Designing an antibody against interleukin-27 subunit beta

The target is the fibronectin type-III domain of human interleukin-27 subunit beta: PPAALTLPRVQCRASRYPIAVDCSWTLPPAPNSTSPVSFIATYRLGMAARGHSWPCLQQTPTSTSCTITDVQLFSMAPYVLNVTAVHPWGSSSSFVPFITEHIIKPD

The starting antibody Fv, with VH and VL each numbered sequentially: VH: QVQLQQSGAELMKPGASVKISCKSTGYTSNFYADEWIKQRPGHGLEWIGEIIPAIGTANYNEKFKGKATFTADTSSNTAYMQLSSLTFEDSAVYYCARLPLFVYYGAVYYWGQGTSVTVSS VL: DIVMTQSPSSLSASLGGRVTITCKASQDVGKHRGWYQHRPGKGPRLLIHYLSKLQPGIPSRFSGGGSGRDYSFNISNLEPEDIATYYCLQELHEWTFGGGTKLEIK

Modelled complex:
């Protein structure tokens, strides 16, 4: 039978120099699964996540990190990151809301 | 070279449904977002919504919920938009636009040529 | 919905000239604004994203800028291929477009 899907566990932090949001994640292992996993990282603006999707930049489909470089500090715009683990039989998504000003790394 | 080909013009009666297709060639990734845009004279452009076929999720503009339904067939690289309960206000040119999700720097969309839908008695 | 009020609705200008199109948003959208071009017989294309960021392949004679709720779009050194309708858009929420500006070159 197909293995149960686990959810990516995501952390994001923003920097001022250069201005960016960097996110990374882990995928807890699922029982009875050895299938390869790809990730799609996108974000939408606004807390309802109703807008157009933008890519959070990944190096490869199997990367466990991504970067948002089109970030305006002090706008207080809410972001919702969506990290989706893609399996051959299904997918699982984590939605991570943040406001860039609230996740800035200390200097 | 990536090209998007949309299905041909449709002449429809009020109350009917129509399904518009958007097929890519020269592009083999399953990782993209498809956007749908409505263009009417005097109303400019309207964003209908998007679908990300690899995960099957769709996100609709509130104005088009209940009107538009997105589906996709990733094996043929084809996205579909169905418009239901057609009215005269649904007469428009409809465009699909495809965004590859692993492309760096900005949004680089590939656009279809448009599909004209005419609703008349 | 965020309303984008674009002006003028039409423009006429000379080859080699310069035009400015403006757009006002009903609320502050920060840098989450862009500009689309729709040439006759072709699909729309994105020219500028994120206030002033030119898309790949777009000539530098196109530019955008602005602050607060007001922003502008400029084309310099007008060429015949620039005959089109231009739309502002906001990208902070569900995309909404301005009413368009039809550019003609005499």
């Amino acid at each position: 039978p197909p293995a149960a899907l686990t959810l990516p566990r995501v952390q994001c932090r923003a920097s001022r120099y250069p201005i960016a949001v960097d996110c990374s994640w882990t995928l807890p292992p699922a029982p009875n699964s050895t299938s390869p996993v790809s990730f799609i990282a996108t974000y939408r603006l606004g807390m309802a996540a109703r807008g157009h999707s933008w890519p959070c930049l990944q190096q490869t489909p199997t990367s466990t990190s991504c970067t948002i470089t089109d970030v305006q500090l002090f706008s207080m715009a809410p972001y919702v990151l969506n990290v989706t683990a893609v399996h051959p039989w299904g997918s699982s998504s984590s939605f991570v809301p943040f406001i860039t000003e609230h996740i800035i790394k200390p200097d | 070279q990536v090209q998007l080909q949309q299905s041909g013009a449709e002449l429809m009666k009020p109350g009917a449904s129509v399904k518009i297709s958007c097929k890519s060639t020269g592009y083999t990734s399953n990782f993209y977002a498809d956007e749908w845009i409505k263009q009417r004279p005097g109303h400019g452009l309207e964003w209908i919504g998007e679908i990300i076929p690899a995960i099957g999720t769709a996100n609709y503009n509130e104005k088009f919920k209940g009107k538009a339904t997105f589906t996709a067939d990733t094996s043929s690289n084809t996205a579909y938009m169905q418009l239901s309960s057609l009215t005269f206000e649904d007469s428009a040119v409809y465009y699909c636009a495809r965004l590859p999700l692993f492309v760096y720097y900005g949004a680089v969309y590939y656009w279809g040529q448009g599909t004209s839908v005419t609703v008349s008695s | 919905d965020i309303v984008m009020t674009q002006s003028p609705s039409s423009l006429s200008a000379s080859l080699g000239g310069r035009v400015t199109i403006t757009c006002k948003a009903s609320q502050d959208v920060g840098k989450h604004r862009g500009w689309y071009q729709h040439r006759p017989g072709k699909g729309p294309r994105l020219l500028i994203h994120y206030l002033s960021k030119l898309q790949p392949g777009i000539p530098s004679r196109f530019s955008g800028g602005g602050s607060g709720r007001d922003y502008s779009f400029n084309i310099s050194n007008l060429e015949p291929e620039d005959i089109a309708t231009y739309y502002c858009l906001q990208e902070l929420h569900e995309w909404t477009f301005g009413g368009g500006t039809k550019l003609e070159i005499k």

Every structure and every effect on binding here comes from computation, not experiment.

In the starting design, VH Leu101 touches target Thr42, VH Phe102 lies against target Gln58 and Pro61, and VL His93 grazes target His52. Does combining VH p.Leu101Tyr, VH p.Phe102Ala and VL p.His93Phe strengthen, weaken or preserve binding? It weakens it, by this estimate. Tyr101 also reaches target Pro55, and the Phe93 backbone hydrogen-bonds to His52, but Ala102 holds nothing steadily and VH Glu50 loses its salt bridge to target Arg44. Those losses probably outweigh the gains, and the starting design remains the current lead.

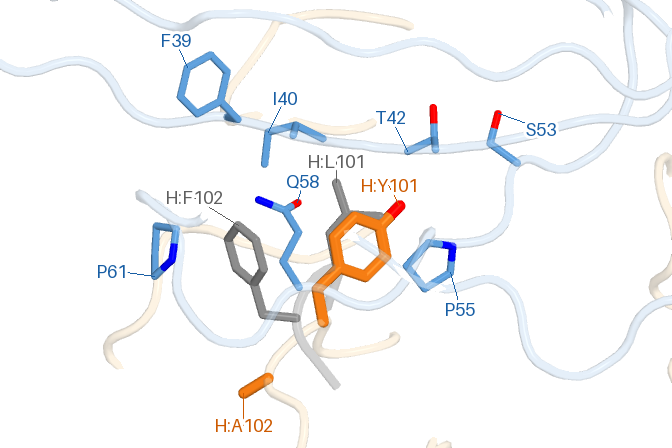
VH p.Leu101Tyr and p.Phe102Ala near target Thr42, Pro55, Gln58 and Pro61, with old side chains gray, new ones orange and target residues blue. These views use one predicted model apiece and draw its polar contacts as dashes; a bond that most other predictions lack is treated as absent in the text.

VH Asn59 rests against target Arg44 and hydrogen-bonds to the backbone of target Arg50 and Gly51, while VL Leu92 touches target Leu45. Would VH p.Asn59Glu with VL p.Leu92Phe disrupt binding? No, predicted binding improves. Glu59 trades the backbone bonds for a salt bridge to Arg44, and Phe92 keeps the Leu45 contact. Either the charge pairing or the larger hydrophobic surface could be responsible. Both changes enter the current lead.

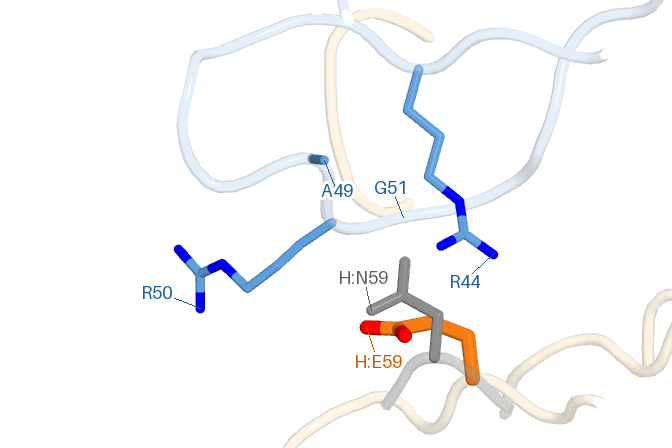
VH p.Asn59Glu beside target Arg44, Arg50 and Gly51.

VH Glu59 now pairs with target Arg44, VH Phe102 covers target Gln58, Thr60 and Pro61, and VL His32 touches target Leu45. Do VH p.Glu59Asn, VH p.Phe102Thr and VL p.His32Arg leave the target bound more firmly? No, less firmly in the model. Arg32 adds bonds to target Tyr43 and Asp70, yet Asn59 keeps only a hydrogen bond to Arg44 and Thr102 scarcely reaches Gln58. The VH losses may mask a useful VL change. None is kept.

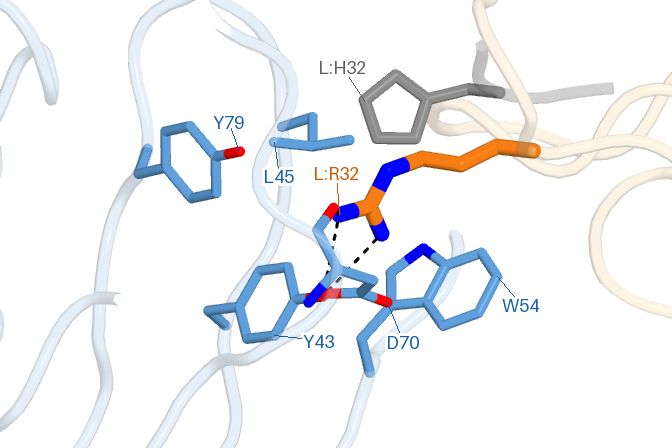
VL p.His32Arg among target Tyr43, Leu45, Trp54, Asp70 and Tyr79.

VH Glu50 and Glu59 both form salt bridges with target Arg44, and Glu50 also hydrogen-bonds to target Ser53. How is binding affected by VH p.Glu50Trp with VH p.Glu59Leu? Very negatively, the calculation says, and no reliable pose emerges. Hydrophobic replacements presumably leave Arg44 without a countercharge, and tryptophan may crowd the site. The current lead stands.

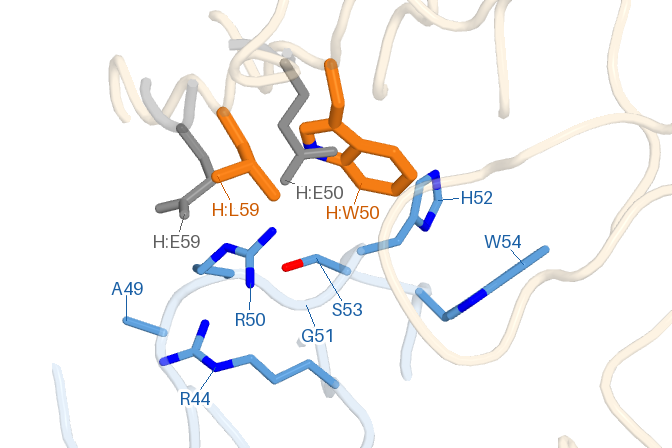
VH p.Glu50Trp and p.Glu59Leu near target Arg44, His52 and Ser53.

VH Ile52, in CDR-H2, brushes target Ile40, Thr42 and Ser53, and VL Glu91, in CDR-L3, leans on target Trp54. What is your best estimate for VH p.Ile52Val with VL p.Glu91Asn? Binding weakens sharply, by this estimate. Val52 grazes only Ser53, while Asn91 keeps Trp54 and adds target His52. The contacts do not explain so large a drop, and the mutant is set aside.

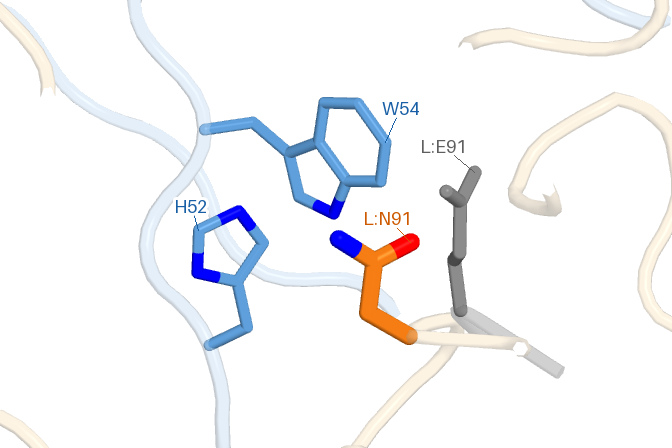
VL p.Glu91Asn beside target His52 and Trp54.

VH Leu99 sits against target Pro55, and the framework residue VL His49 against target Trp54. Would VH p.Leu99Thr with VL p.His49Tyr disrupt binding? Yes, severely, according to the prediction, which finds no trustworthy pose. Threonine may be too short and polar to cover the proline, or tyrosine too large beside the tryptophan. Neither is kept.

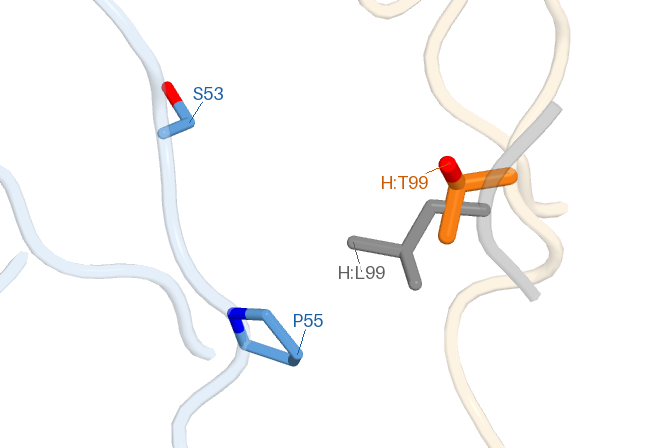
VH p.Leu99Thr near target Ser53 and Pro55.

Return to VH Glu59, paired with target Arg44, and VL Glu91, against target Trp54. Is the target held more firmly after VH p.Glu59Asn and VL p.Glu91Ser? No, far less firmly, as modelled. Both new residues still touch those partners, but the salt bridge goes, as does the contact of VL Phe92 with target Leu45. Removing both acids may poorly suit a target surface carrying Arg44 and Arg50. The current lead is unchanged.

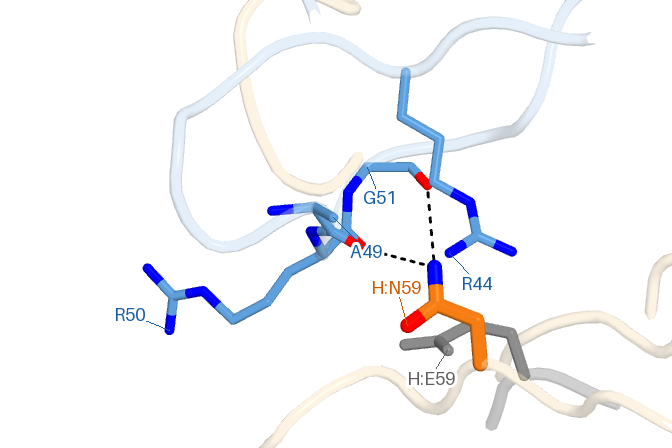
VH p.Glu59Asn near target Arg44 and Gly51.

VH Phe31, in CDR-H1, spans target Ser38, Ile40 and Pro61, while VL Glu91 still meets target Trp54. How is binding affected by VH p.Phe31Asp with VL p.Glu91Pro? Very negatively, in the prediction, with no dependable pose. Aspartate puts charge against a largely nonpolar patch, and proline could distort CDR-L3. Either might suffice, and both are dropped.

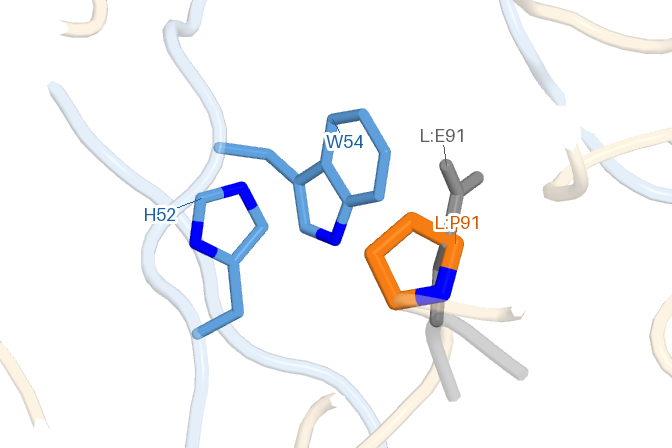
VL p.Glu91Pro beside target His52 and Trp54.

In CDR-H3, VH Phe102 covers target Gln58, Thr60 and Pro61, and VH Tyr109 lightly meets target His52 and Ser53. Do VH p.Phe102Asp and VH p.Tyr109Phe strengthen, weaken or preserve binding? They weaken it greatly, by this estimate, and are discarded. Neither new residue keeps a steady contact. Like alanine and threonine before it, aspartate at 102 probably offers too little hydrophobic surface.

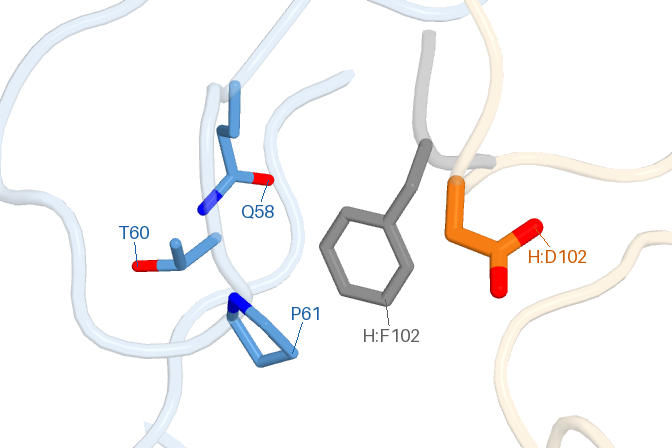
VH p.Phe102Asp near target Gln58, Thr60 and Pro61.

VH Tyr104 skims target Gln59, while VL Tyr50 lies on target Asp70 and Val71 and hydrogen-bonds to the backbone of Asp70 and target Gln72. Would VH p.Tyr104Arg with VL p.Tyr50Arg disrupt binding? No, predicted binding looks about the same. Arg104 finds no steady partner, and VL Arg50 stays against Asp70 and bonds to target Tyr43. Neither tyrosine seems indispensable, but the current lead stays.

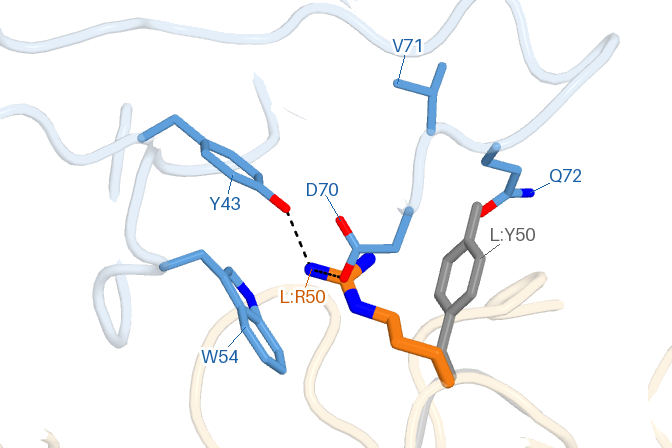
VL p.Tyr50Arg near target Tyr43, Asp70, Val71 and Gln72.

VH Leu101 only brushes target Ile40, Thr42 and Pro55, and VL Glu94 touches target Gly51. Do VH p.Leu101Ser and VL p.Glu94Leu leave the target bound more firmly? No, much less firmly by prediction, and the pose becomes uncertain. Such light contacts hardly explain this, though leucine may fill a gap and glutamate may complement nearby target Arg50. Both original residues stay.

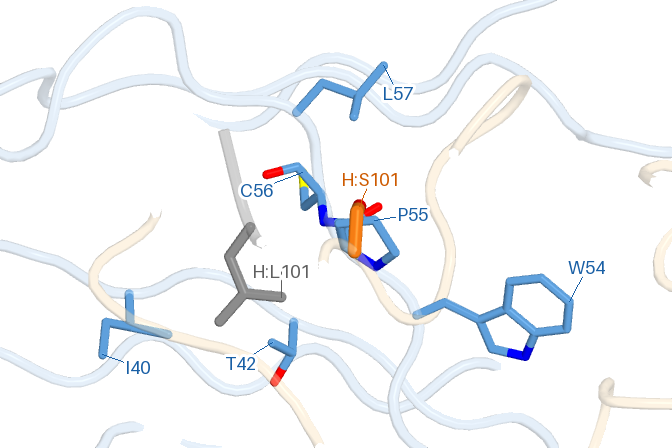
VH p.Leu101Ser, laid onto the current lead's pose, near target Ile40, Thr42 and Pro55.

VH Val103 touches target Leu57 and bonds backbone to backbone with target Gln58, while VH Glu59 and VL Glu91 meet target Arg44 and Trp54 as before. How is binding affected by VH p.Glu59Asn, VH p.Val103Met and VL p.Glu91Met? Negatively, in the model. Met91 keeps Trp54 and adds target His52, but Asn59 forfeits the salt bridge and Met103 the backbone bond. Those losses plausibly dominate, so nothing is carried forward.

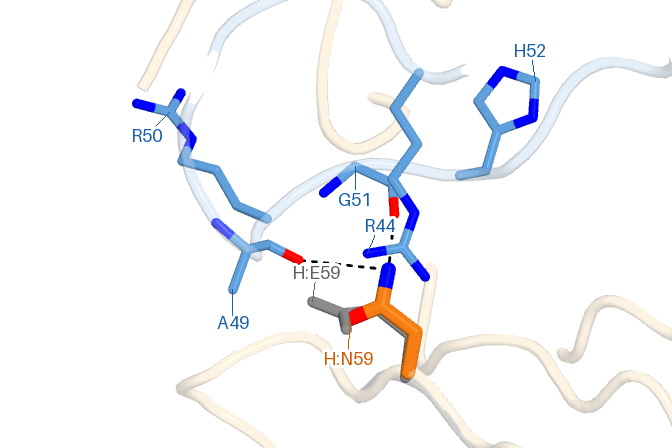
VH p.Glu59Asn near target Arg44, Gly51 and His52.

VH Phe31 and Phe102 share target Pro61, with Phe31 also on target Ser38 and Ile40, and VL His32 touches target Leu45. What would you estimate for VH p.Phe31Thr, VH p.Phe102Leu and VL p.His32Arg? Binding strengthens, by this estimate. Thr31 keeps Ile40, and Leu102 retains target Gln58, Thr60 and Pro61, suggesting that hydrophobic bulk matters there more than a ring. Arg32 hydrogen-bonds to target Tyr43 and Tyr79 and lies against target Leu45 and Trp54. Its long reach probably helps, although no mutant isolates it. All three changes join the current lead.

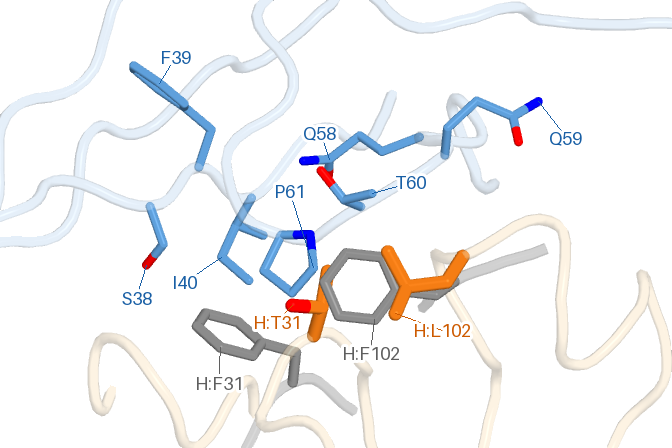
VH p.Phe102Leu and p.Phe31Thr near target Ile40, Gln58, Thr60 and Pro61.

VL Asp28 has no steady target contact, and VL Tyr50 hydrogen-bonds to the backbone of target Asp70 and Gln72. Would VL p.Asp28Asn with VL p.Tyr50Phe disrupt binding? No, modelled binding is enhanced. Phe50 gives up those bonds but lies across target Asp70, Val71 and Gln72, while Asn28 makes no steady contact either. A closer ring fit may explain the gain, though an indirect effect of the lost charge remains possible. This mutant becomes the current lead.

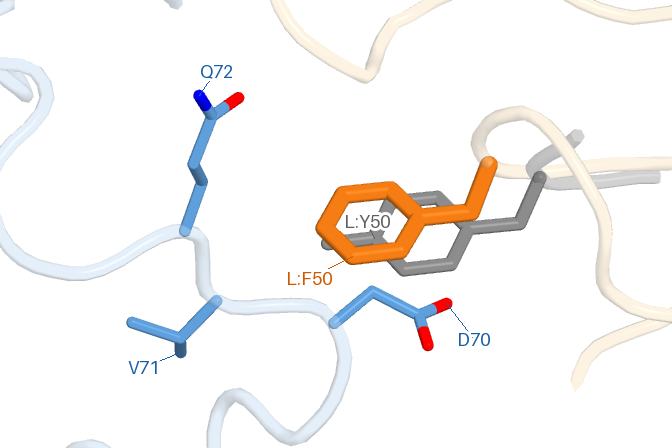
VL p.Tyr50Phe beside target Asp70, Val71 and Gln72.

VH Ser29 grazes target Pro61, VH Glu50 bonds to target Arg44 and Ser53, and VH Val103 meets target Leu57, Gln58 and Gln59. Is the target bound more firmly with VH p.Ser29Asn, VH p.Glu50Lys and VH p.Val103Asp? No, far less firmly, the model predicts. Asn29 has no steady contact, Lys50 keeps only a bond to the Ser53 backbone, and Asp103 loses its backbone bond to Gln58. Repulsion between lysine and Arg44 likely compounds the loosening of CDR-H3. The current lead stands.

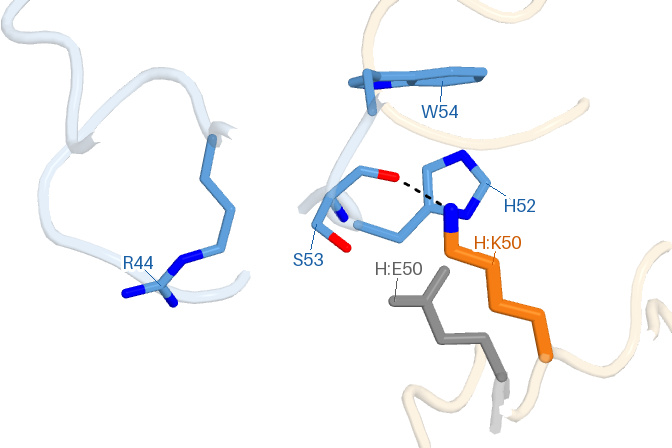
VH p.Glu50Lys near target Arg44, His52 and Ser53.

The best design overall carries VH p.Phe31Thr, p.Asn59Glu and p.Phe102Leu, with VL p.Asp28Asn, p.His32Arg, p.Tyr50Phe and p.Leu92Phe. It has a confidently modelled interface and is predicted to bind far better than the starting design: VH: QVQLQQSGAELMKPGASVKISCKSTGYTSNTYADEWIKQRPGHGLEWIGEIIPAIGTAEYNEKFKGKATFTADTSSNTAYMQLSSLTFEDSAVYYCARLPLLVYYGAVYYWGQGTSVTVSS VL: DIVMTQSPSSLSASLGGRVTITCKASQNVGKRRGWYQHRPGKGPRLLIHFLSKLQPGIPSRFSGGGSGRDYSFNISNLEPEDIATYYCLQEFHEWTFGGGTKLEIK

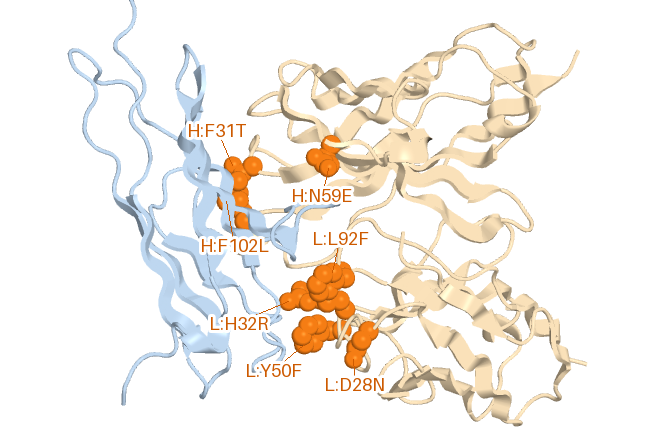
The whole final complex, with the target pale blue, the binder pale orange and side chains that differ from the start as orange spheres.

So what does this target want? Remembering that changes were always tested together, the predictions favor acids on its basic side: VH Glu50 for target Arg44 and VL Glu94 for target Arg50. They also favor VH Glu59, although in the final model it meets target Gly51 instead of Arg44. Along target Pro55 to Pro61, they favor hydrophobic VH Leu99, Leu101, Leu102 and Val103, with backbone bonds to target Gln58.

On VL, they favor Arg32 reaching target Tyr43 and Tyr79, Phe92 on target Leu45, His49 and Glu91 beside target Trp54, and Phe50 and Lys53 at target Asp70. They argue against small or charged residues at VH 101 to 103, a hydrophobic or positive residue at VH 50, and replacing VL Glu91, even when the substitute appears to make more contacts.